# Designing a minibinder for an AbiJ N-terminal domain-containing protein

The target is a bacterial AbiJ N-terminal domain-containing protein.

Target sequence, possibly a single domain: MAPSIRARSAGRDETEFDFMMTDPLALAKRLIALRARIVATFNAGNWEEVGLLSGQSKIITGHDRLLRSLSWHDEDYEGNVLTVLRRISDRDVRALDVIEEYLNEKFPGEEKTEYVSAKPSERKITFAPNVFQIPDGSVESDLVAVMMPFSPEFKPVYEAMKRACTANSLRSMRVDDMWQDSVIVQDIFSLIFRAQVVVVDFSRKNPNVMYETGIAHTLGKHVVPIAQTIDDVPFDMRHHRTLLYLANGEGLQQLERELAAKLKQFGGGGPPIINLGFSR

Starting binder: NNTMELYLALGAAFQAILKQDPQTPEEAEEAIEAVEAHLREQFGEDDPDITWFVEALRAWFASR

The predicted pose of the binder on its target:
């Protein structure tokens, strides 16, 4: 089976979307790495030069401890550097690019030393028997992951779910197949990790959904259980008011309305909501 | 919480049986029974979600 060109180019669109949103974890890692490099290298002149190049002199000179703690080698210097870097990034995250370029030009050896301690140890997580790579991107607050049977009879069900998501300015995604290929299992994990909400259709008692549900719960995702019959729903999930639906025209319209109502709290693209369970 | 731990253990059990790649219904049933016994020892003899899961496994391998 030849892969489609459209599947190959989908990653370009995600990269472009990331320019509009900042991943809090990636930013935090970046700030911590920059702090380490700066603490090892900068004198007051370097701070002055970076302030001029980045346009952030006011934040740098306006911090009442930064340059003093540098001059006296005080223990709070590292914290002051982090504070200043955070303030700079809050005003203009692109100023961090200028600082990194400055470090790379003026102190190229230090980049290799500090970066080895911070880089290619990509974070991994184990959900036995699999070890997953944690995606580099942030949680996408408008993304709904959909776990469901992947047969043609469920296409109208997925279309109803898509409309419920769109009604709340949310995007839905699912992985096309439950192959035993390790690449597909990683894609399922990555989708769950990226999403804020995971809709799980327990119809047909597919045993794979237990694994996916367990992963979603462990990652703190809000799980919305749906099914065509209560007999397909695990007993512990019945406490969460499973959304039952009939797979006909009128039933799918009701599913769309009810799912849209459940998804309303996630609309508008706000910060991710930590799963606290149903309000009781 | 026990529900999260149970669901992960159920999923891990299914993935492990798939990696064993049982070649006959008898091999599949032997693997299912071993997993069921282990899960019930860890999470409770009468746990209804283990029962749900074992039924789902049997249906899955019967359809193959």
């Amino acid at each position: 089976m030849a892969p489609s060109i459209r599947a190959r180019s989908a990653g370009r669109d995600e990269t472009e979307f990331d320019f509009m949103m900042t991943d809090p974890l990636a930013l935090a890692k970046r700030l911590i790495a920059l702090r380490a490099r700066i603490v090892a290298t900068f004198n007051a002149g370097n701070w002055e030069e970076v302030g001029l190049l980045s346009g952030q002199s006011k934040i740098i000179t306006g911090h009442d401890r930064l340059l003093r703690s540098l001059s006296w080698h005080d223990e709070d210097y590292e914290g002051n550097v982090l504070t200043v870097l955070r303030r700079i990034s809050d005003r203009d995250v692109r100023a961090l690019d200028v600082i990194e370029e400055y470090l790379n030009e003026k102190f190229p050896g230090e980049e290799k030393t500090e970066y080895v301690s911070a880089k290619p140890s990509e974070r991994k997580i184990t959900f036995a028997p699999n070890v997953f790579q944690i995606p580099d991107g942030s949680v996408e607050s408008d993304l709904v992951a959909v776990m469901m049977p992947f047969s043609p009879e469920f296409k109208p069900v997925y279309e109803a779910m898509k409309r419920a998501c769109t009604a709340n300015s949310l995007r839905s995604m699912r992985v096309d197949d439950m192959w035993q290929d390790s690449v597909i299992v990683q894609d399922i994990f990555s989708l769950i990790f990226r999403a804020q909400v995971v809709v799980v259709d327990f119809s047909r008692k597919n045993p794979n959904v237990m694994y996916e549900t367990g992963i979603a719960h462990t990652l703190g995702k809000h799980v919305v259980p749906i099914a065509q019959t209560i007999d397909d729903v695990p007993f512990d999930m019945r406490h969460h008011r499973t959304l039952l639906y009939l797979a006909n025209g009128e039933g799918l319209q009701q599913l769309e309305r009810e799912l849209a109502a459940k998804l309303k709290q996630f609309g508008g693209g706000g910060p991710p909501i930590i799963n606290l369970g149903f309000s009781r | 919480n026990n529900t999260m731990e149970l669901y992960l253990a159920l999923g891990a059990a299914f993935q492990a049986i798939l990696k064993q790649d049982p070649q006959t219904p008898e091999e599949a049933e032997e693997a299912i029974e071993a997993v069921e016994a282990h899960l019930r020892e860890q999470f409770g003899e009468d746990d209804p979600d283990i029962t749900w899961f074992v039924e789902a496994l049997r249906a899955w391998f019967a359809s193959r």

Every structure and binding outcome here is a computed prediction, with no affinity measurement behind it.

## Trial 1

Problem: The parent, meaning the best design so far, is initially the starting binder. Its Phe14 touches target Pro207 and Asn208, Pro48 meets target Phe235, and Asp49 hydrogen-bonds to the target backbone at Phe235 and Asp236. What do Phe14→Lys, Pro48→Glu and Asp49→Glu do?

Solution: The variant is predicted to bind far worse, so the parent stays. It cannot be placed reliably on the target. Losing a ring or lengthening the hydrogen-bonding side chain may be responsible.

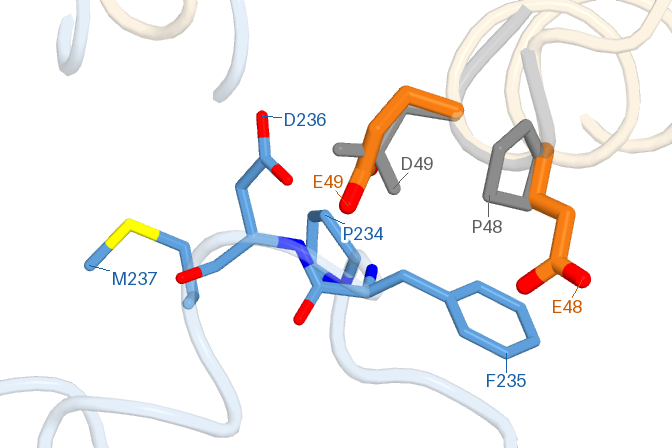
Asp49→Glu and Pro48→Glu overlaid on the parent's pose near target Phe235 and Asp236, with old side chains gray, new ones orange and target residues blue. These views use one predicted model apiece and draw its polar contacts as dashes; some don't hold up in repeat predictions, and the text doesn't count them.

## Trial 2

Problem: On the binder's first helix, Met4 touches target His217 and Thr218, Leu8 meets target Phe127, Gly214 and Ile215, and Phe14 covers target Pro207. How do Met4→His, Leu8→Thr and Phe14→Thr fare?

Solution: Computed binding goes down sharply, and the swaps are dropped. No dependable binding position emerges, probably because this helix face loses much of its nonpolar surface.

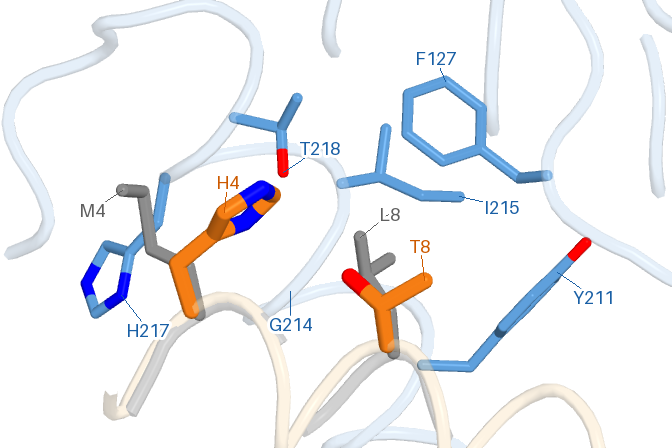
Met4→His and Leu8→Thr overlaid on the parent's pose near target Phe127, Gly214 and His217.

## Trial 3

Problem: Binder Ala12 grazes target Ala128, Pro129 and Tyr211. Trp52, on the binder's third helix, lies against target Lys205, Met210 and Asp232 through Pro234. What follows from Ala12→Leu and Trp52→Tyr?

Solution: The pair is expected to reduce affinity and is discarded. Leu12 presses against target Ala128 and Tyr211, but the binder moves and its Gln15 leaves target Pro129. Tyr52 keeps a hydrogen bond to the target's Asp232 backbone yet misses Met210, perhaps because its ring is smaller.

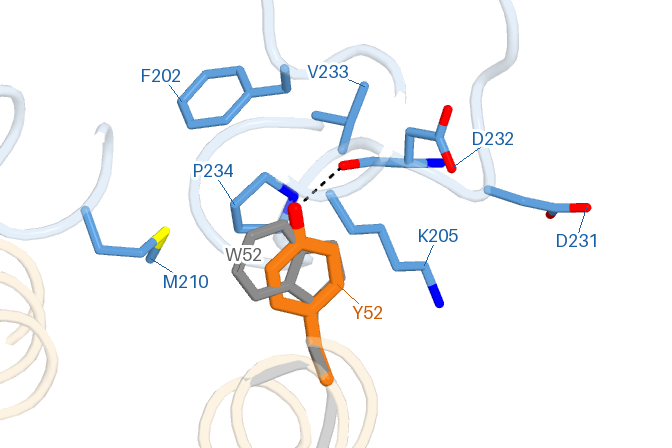
Trp52→Tyr near target Lys205, Met210 and Asp232, with the parent overlaid on the new pose.

## Trial 4

Problem: Tyr7, on the binder's first helix, sits against target Met210, Thr213, Pro234 and Met237. How does Tyr7→Ile affect binding?

Solution: The variant is expected to be a stronger binder and becomes the parent. Ile7 touches the same residues. Elsewhere, binder Gln15 gains a hydrogen bond to target Asn130 and binder Lys19 reaches target Pro129, although binder Thr3 and Trp52 give up hydrogen bonds. This largely nonpolar patch may prefer a side chain without a hydroxyl, provided its shape fits.

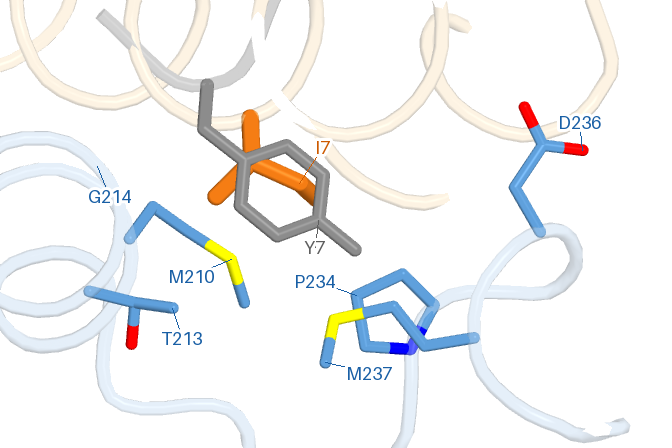
Tyr7→Ile among target Met210, Thr213, Pro234 and Met237.

## Trial 5

Problem: Binder Ile7 occupies that patch, Leu10 touches target Met210, and Ala56 meets target Lys205. What happens with Ile7→Phe, Leu10→Phe and Ala56→Ser?

Solution: This design is predicted to bind worse and is set aside. The new residues keep their partners, but the binder repositions, separating its Gln15 from target Tyr211 and its Lys19 from target Pro129. The added bulk may fit awkwardly in this parent.

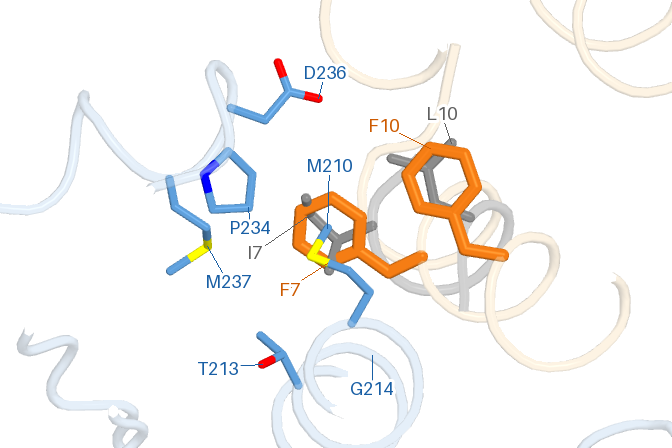
Ile7→Phe and Leu10→Phe near target Met210, Pro234 and Met237.

## Trial 6

Problem: Binder Thr3 touches target Asp236, Leu8 lies against target Phe127, Tyr211 and Gly214, and Trp60 rests on target Pro207. What comes of Thr3→Ser, Leu8→Tyr and Trp60→Phe?

Solution: The set is predicted to be very damaging and is not kept. Tyr8 adds a hydrogen bond to the target's Ala128 backbone, but Phe60 makes no lasting contact. A shorter reach at position 60 or crowding at position 8 could outweigh the new bond.

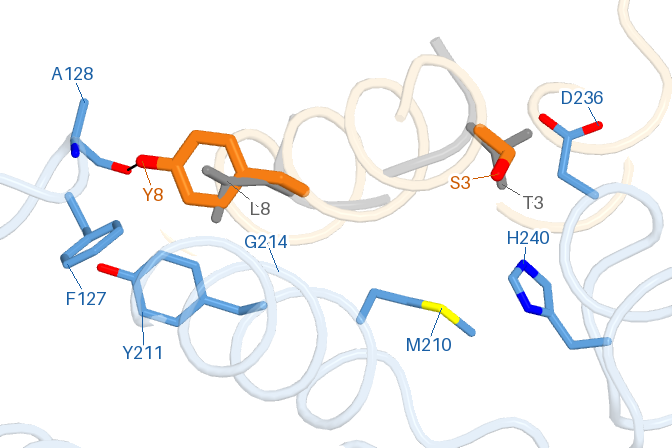
Leu8→Tyr and Thr3→Ser with target Phe127, Ala128, Tyr211 and Asp236.

## Trial 7

Problem: Phe53, on the binder's third helix, contacts target Pro207 and Met210. What does Phe53→Tyr change?

Solution: The swap is predicted to be tolerated, with binding about level, so the parent stays. Tyr53 keeps those contacts and hydrogen-bonds to the target's Pro207 backbone. That bond may only repay the cost of taking the hydroxyl out of water.

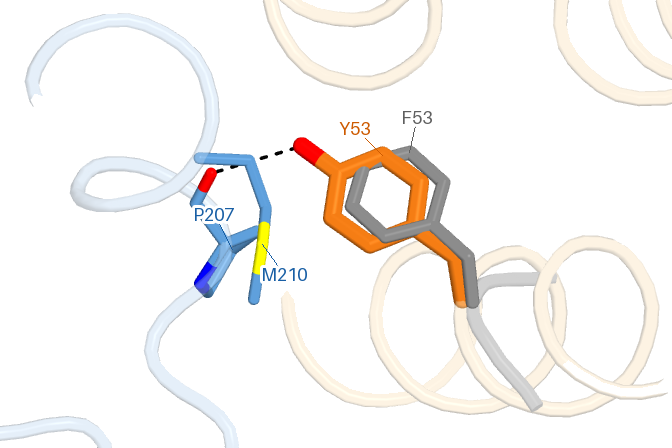
Phe53→Tyr beside target Pro207 and Met210.

## Trial 8

Problem: Binder Gln15 touches target Pro129 and Tyr211 and hydrogen-bonds to target Asn130. How does Gln15→Leu fare?

Solution: Computed binding falls steeply, and Gln15 is retained. Leu15 holds only target Tyr211, and binder Lys19 loses target Pro129. Leucine cannot replace the amide's hydrogen bond, which probably matters more than a new salt bridge between binder Glu55 and target Lys205.

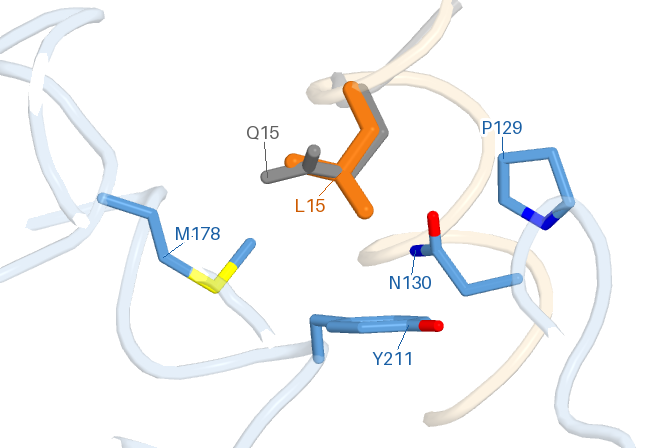
Gln15→Leu near target Pro129, Asn130 and Tyr211, with the parent overlaid on the new pose.

## Trial 9

Problem: Binder Ile7 contacts target Met210, Thr213, Pro234 and Met237. What does moving its branch point, through Ile7→Leu, do?

Solution: The variant is expected to be a weaker binder and is dropped. Leu7 loses target Met210 while keeping the other partners. Since these side chains are isomers, shape is the likely cause.

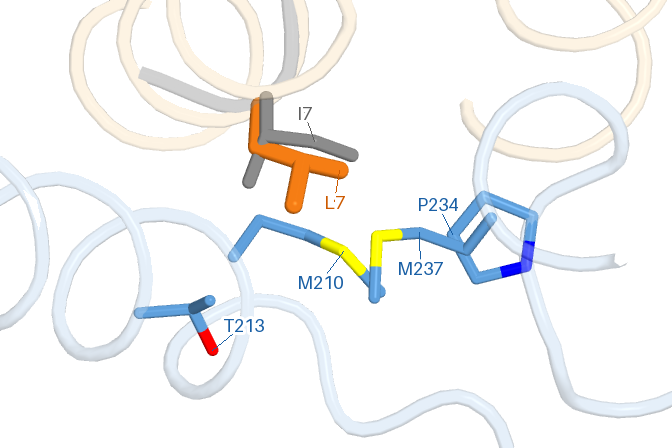
Ile7→Leu near target Met210 and Met237, with the parent overlaid on the new pose.

## Trial 10

Problem: Binder Phe53 touches target Pro207 and Met210, while Ala59, on the same binder helix, has no regular target partner. What results from Phe53→Tyr with Ala59→Glu?

Solution: The pair is expected to enhance affinity, and both swaps enter the parent. Tyr53 again hydrogen-bonds to the target's Pro207 backbone, while Glu59 stays off the target. Tyr53 alone is neutral in trial 7, which points to Glu59, by itself or with Tyr53. The contacts do not explain why.

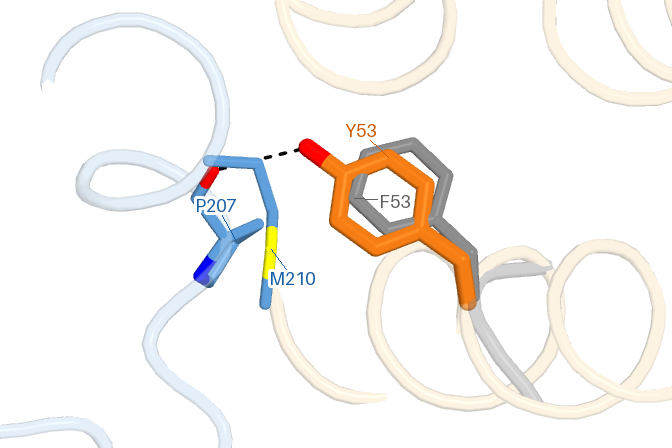
Phe53→Tyr near target Pro207 and Met210, with the previous parent overlaid on the new pose.

## Trial 11

Problem: Binder Ile7 sits by target Met210 and Met237, and binder Trp60 covers target Pro207. How do Ile7→Phe and Trp60→Phe perform together?

Solution: The design is predicted to bind much worse, leaving the parent in place. Both rings keep the old partners, but the binder settles differently and its Met4 loses target Met237. The altered ring and side-chain sizes may spoil the fit.

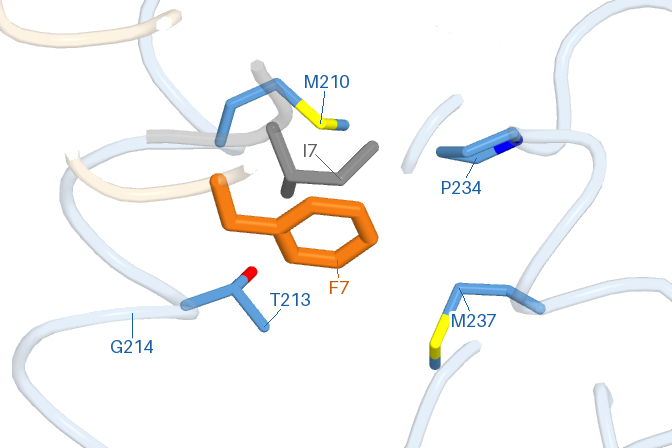
Ile7→Phe among target Met210, Thr213, Pro234 and Met237.

## Trial 12

Problem: Binder Asn1 brushes target His217, His38 on the binder's second helix has no persistent target contact, and Trp60 meets target Pro207. What do Asn1→Asp, His38→Phe and Trp60→Phe do?

Solution: Computed binding goes down, and none is kept. Asp1 and Phe38 do not engage the target, and Phe60 still reaches target Pro207 as the binder moves. The smaller ring may cover proline less well, though the contacts give no clear cause.

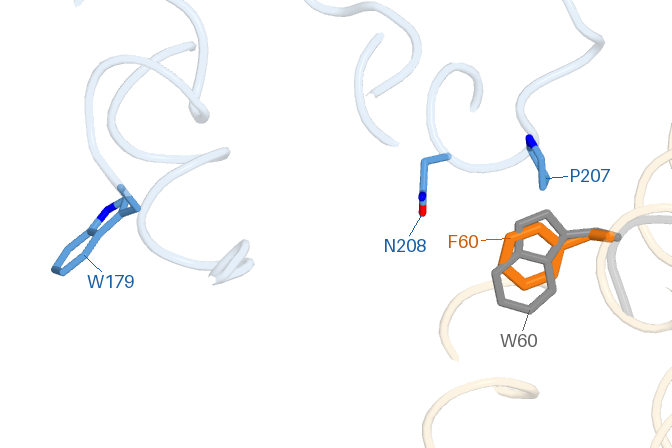
Trp60→Phe beside target Trp179, Pro207 and Asn208.

## Trial 13

Problem: Binder Ile7 still touches target Met210, Thr213, Pro234 and Met237. What does Ile7→Phe do alone?

Solution: It is predicted to be damaging, so the parent stands. Phe7 also reaches target Asp236, but the binder is displaced and its Met4 again leaves target Met237, suggesting that the ring fits poorly in these surroundings. The larger loss in trial 11 implies that Trp60→Phe adds harm there.

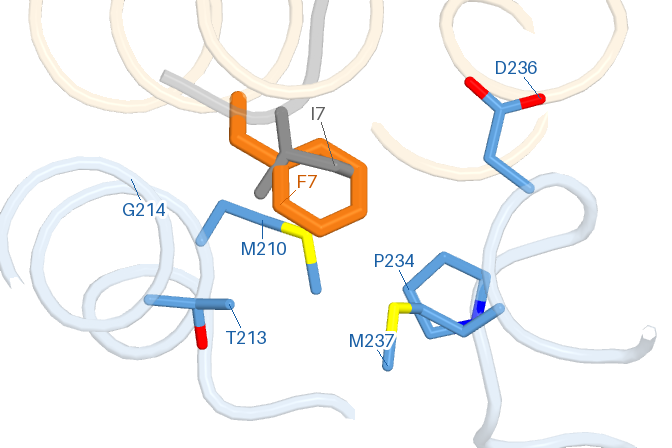
Ile7→Phe with target Met210, Asp236 and Met237.

## Trial 14

Problem: Binder Leu8 meets target Phe127, Tyr211 and Gly214, Phe14 meets target Pro207 and Asn208, and Asp49 hydrogen-bonds to the target's Phe235 and Asp236 backbone. What follows from Leu8→Val, Phe14→Tyr and Asp49→Tyr?

Solution: The swaps are expected to reduce affinity greatly and are discarded. The modelled complex is too uncertain to show contacts. Valine may be too short, or tyrosine unable to replace aspartate's hydrogen bonds, but no single swap can be blamed.

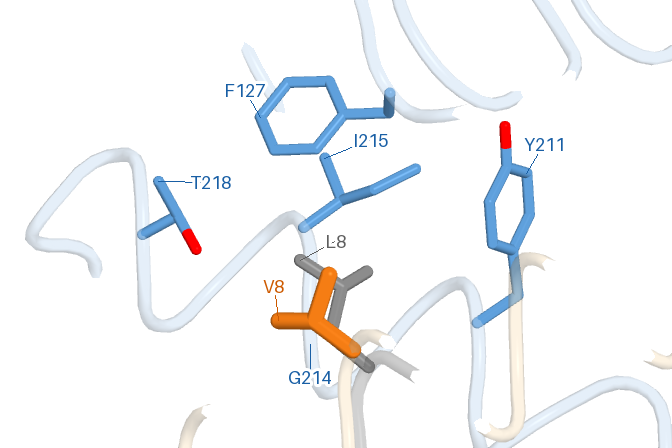
Leu8→Val overlaid on the parent's pose near target Phe127, Tyr211 and Gly214.

## Trial 15

Problem: Binder Met4 touches target His217, Met237 and Phe278, Phe14 lies on target Pro207 and Asn208, and Gln15 hydrogen-bonds to target Asn130. How do Met4→Ile, Phe14→Tyr and Gln15→Glu fare?

Solution: A much weaker binder is expected, and the parent is unchanged. In an altered pose, Ile4 keeps only target His217, Tyr14 adds a hydrogen bond to target Asn208, and Glu15 preserves glutamine's contacts. Lost methionine packing or partial burial of a charge and a hydroxyl may be the cost.

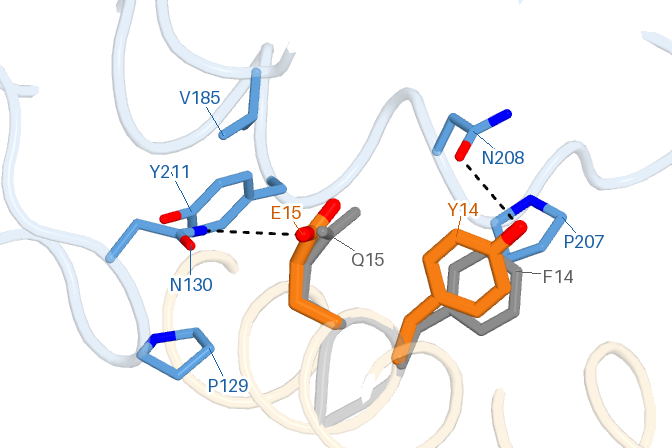
Gln15→Glu and Phe14→Tyr near target Asn130, Pro207 and Asn208, with the parent overlaid on the new pose.

## Trial 16

Problem: Binder Ile7 lies by target Met210 and Met237, binder Leu10 now lacks a consistent target partner, and Pro48 touches target Phe235. What happens with Ile7→Phe, Leu10→Phe and Pro48→Glu?

Solution: The combination is predicted to be advantageous and becomes the parent. The binder resettles, with Phe7 keeping the patch and adding a backbone hydrogen bond with target Asp236. Phe10 covers target Pro207 and Met210, Glu48 leaves the interface, and binder Tyr53 now touches target Pro234 and hydrogen-bonds to Asp236.

The rings may support a snugger arrangement, but both also appear in trial 5, where computed binding falls. That variant has Ser56 and lacks Glu48, Tyr53 and Glu59, so context seems to matter, and no swap earns the credit alone.

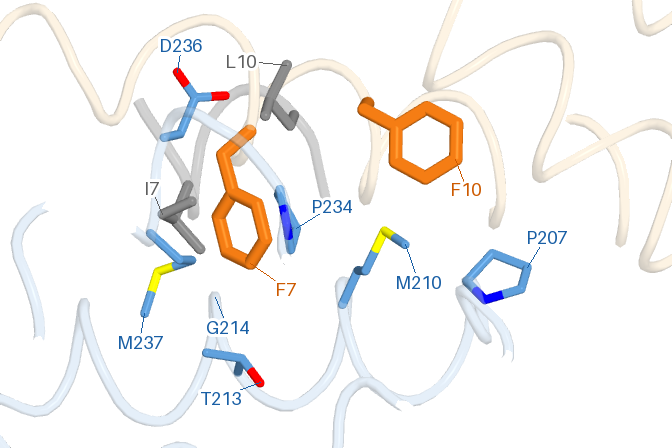
Ile7→Phe and Leu10→Phe with target Pro207, Met210, Asp236 and Met237.

## Trial 17

Problem: Binder Phe7 fills the patch around target Met210, Phe14 covers target Pro207 and Asn208, and Trp52 spans target Lys205, Met210 and Asp232 through Pro234. What do Phe7→Ser, Phe14→Met and Trp52→Phe do?

Solution: Computed binding drops a long way, and the swaps are rejected. Ser7 only skims the target, Met14 keeps its partners, and Phe52 loses target Met210 and a hydrogen bond to the target's Asp231 backbone. The binder moves, and its Gln15 and Lys19 no longer bond to target Asn130. The smaller side chains probably leave the interface underfilled.

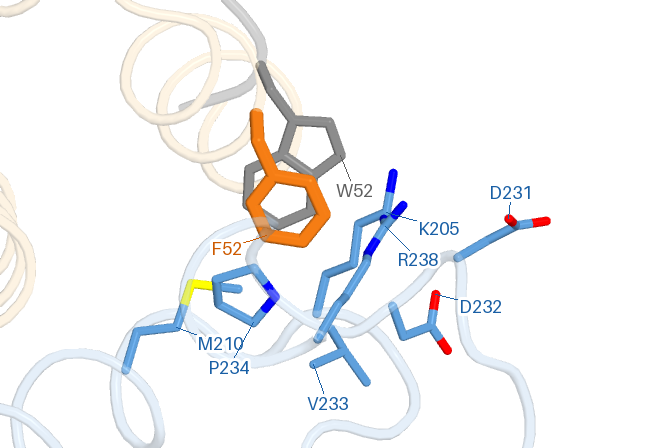
Trp52→Phe near target Lys205, Met210, Asp231 and Pro234.

## What this target wants from a binder

The best design comes from trial 16 and is predicted to bind far better than the start. Its net swaps are Tyr7→Phe, Leu10→Phe, Pro48→Glu, Phe53→Tyr and Ala59→Glu.

Final binder: NNTMELFLAFGAAFQAILKQDPQTPEEAEEAIEAVEAHLREQFGEDDEDITWYVEALREWFASR

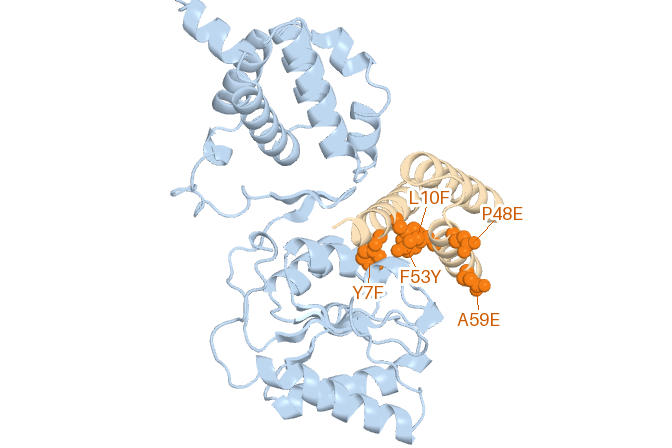
The final complex, with the target pale blue, the binder pale orange and side chains that differ from the start as orange spheres.

The predictions favor broad nonpolar cover of target Pro207, Met210, Pro234 and Met237 by the binder's first and third helices. Binder Phe7, Phe10, Phe14, Trp52, Tyr53 and Trp60 supply it, flanked by Met4 and Leu8. Position 7 depends on context: isoleucine does best among single swaps, while phenylalanine surpasses it only alongside Phe10 and Glu48 in a parent with Tyr53 and Glu59.

They also favor polar Gln15 facing target Asn130. Keeping binder Asp49 near target Phe235 looks prudent, although it, like binder Met4, Leu8, Phe14 and Trp52, is only ever changed in combination.

On these predictions, avoid leucine at binder positions 7 and 15, smaller rings at 52 and 60, and small polar or charged replacements for the first helix's nonpolar contacts. An extra hydrogen bond alone is no assurance of better computed binding.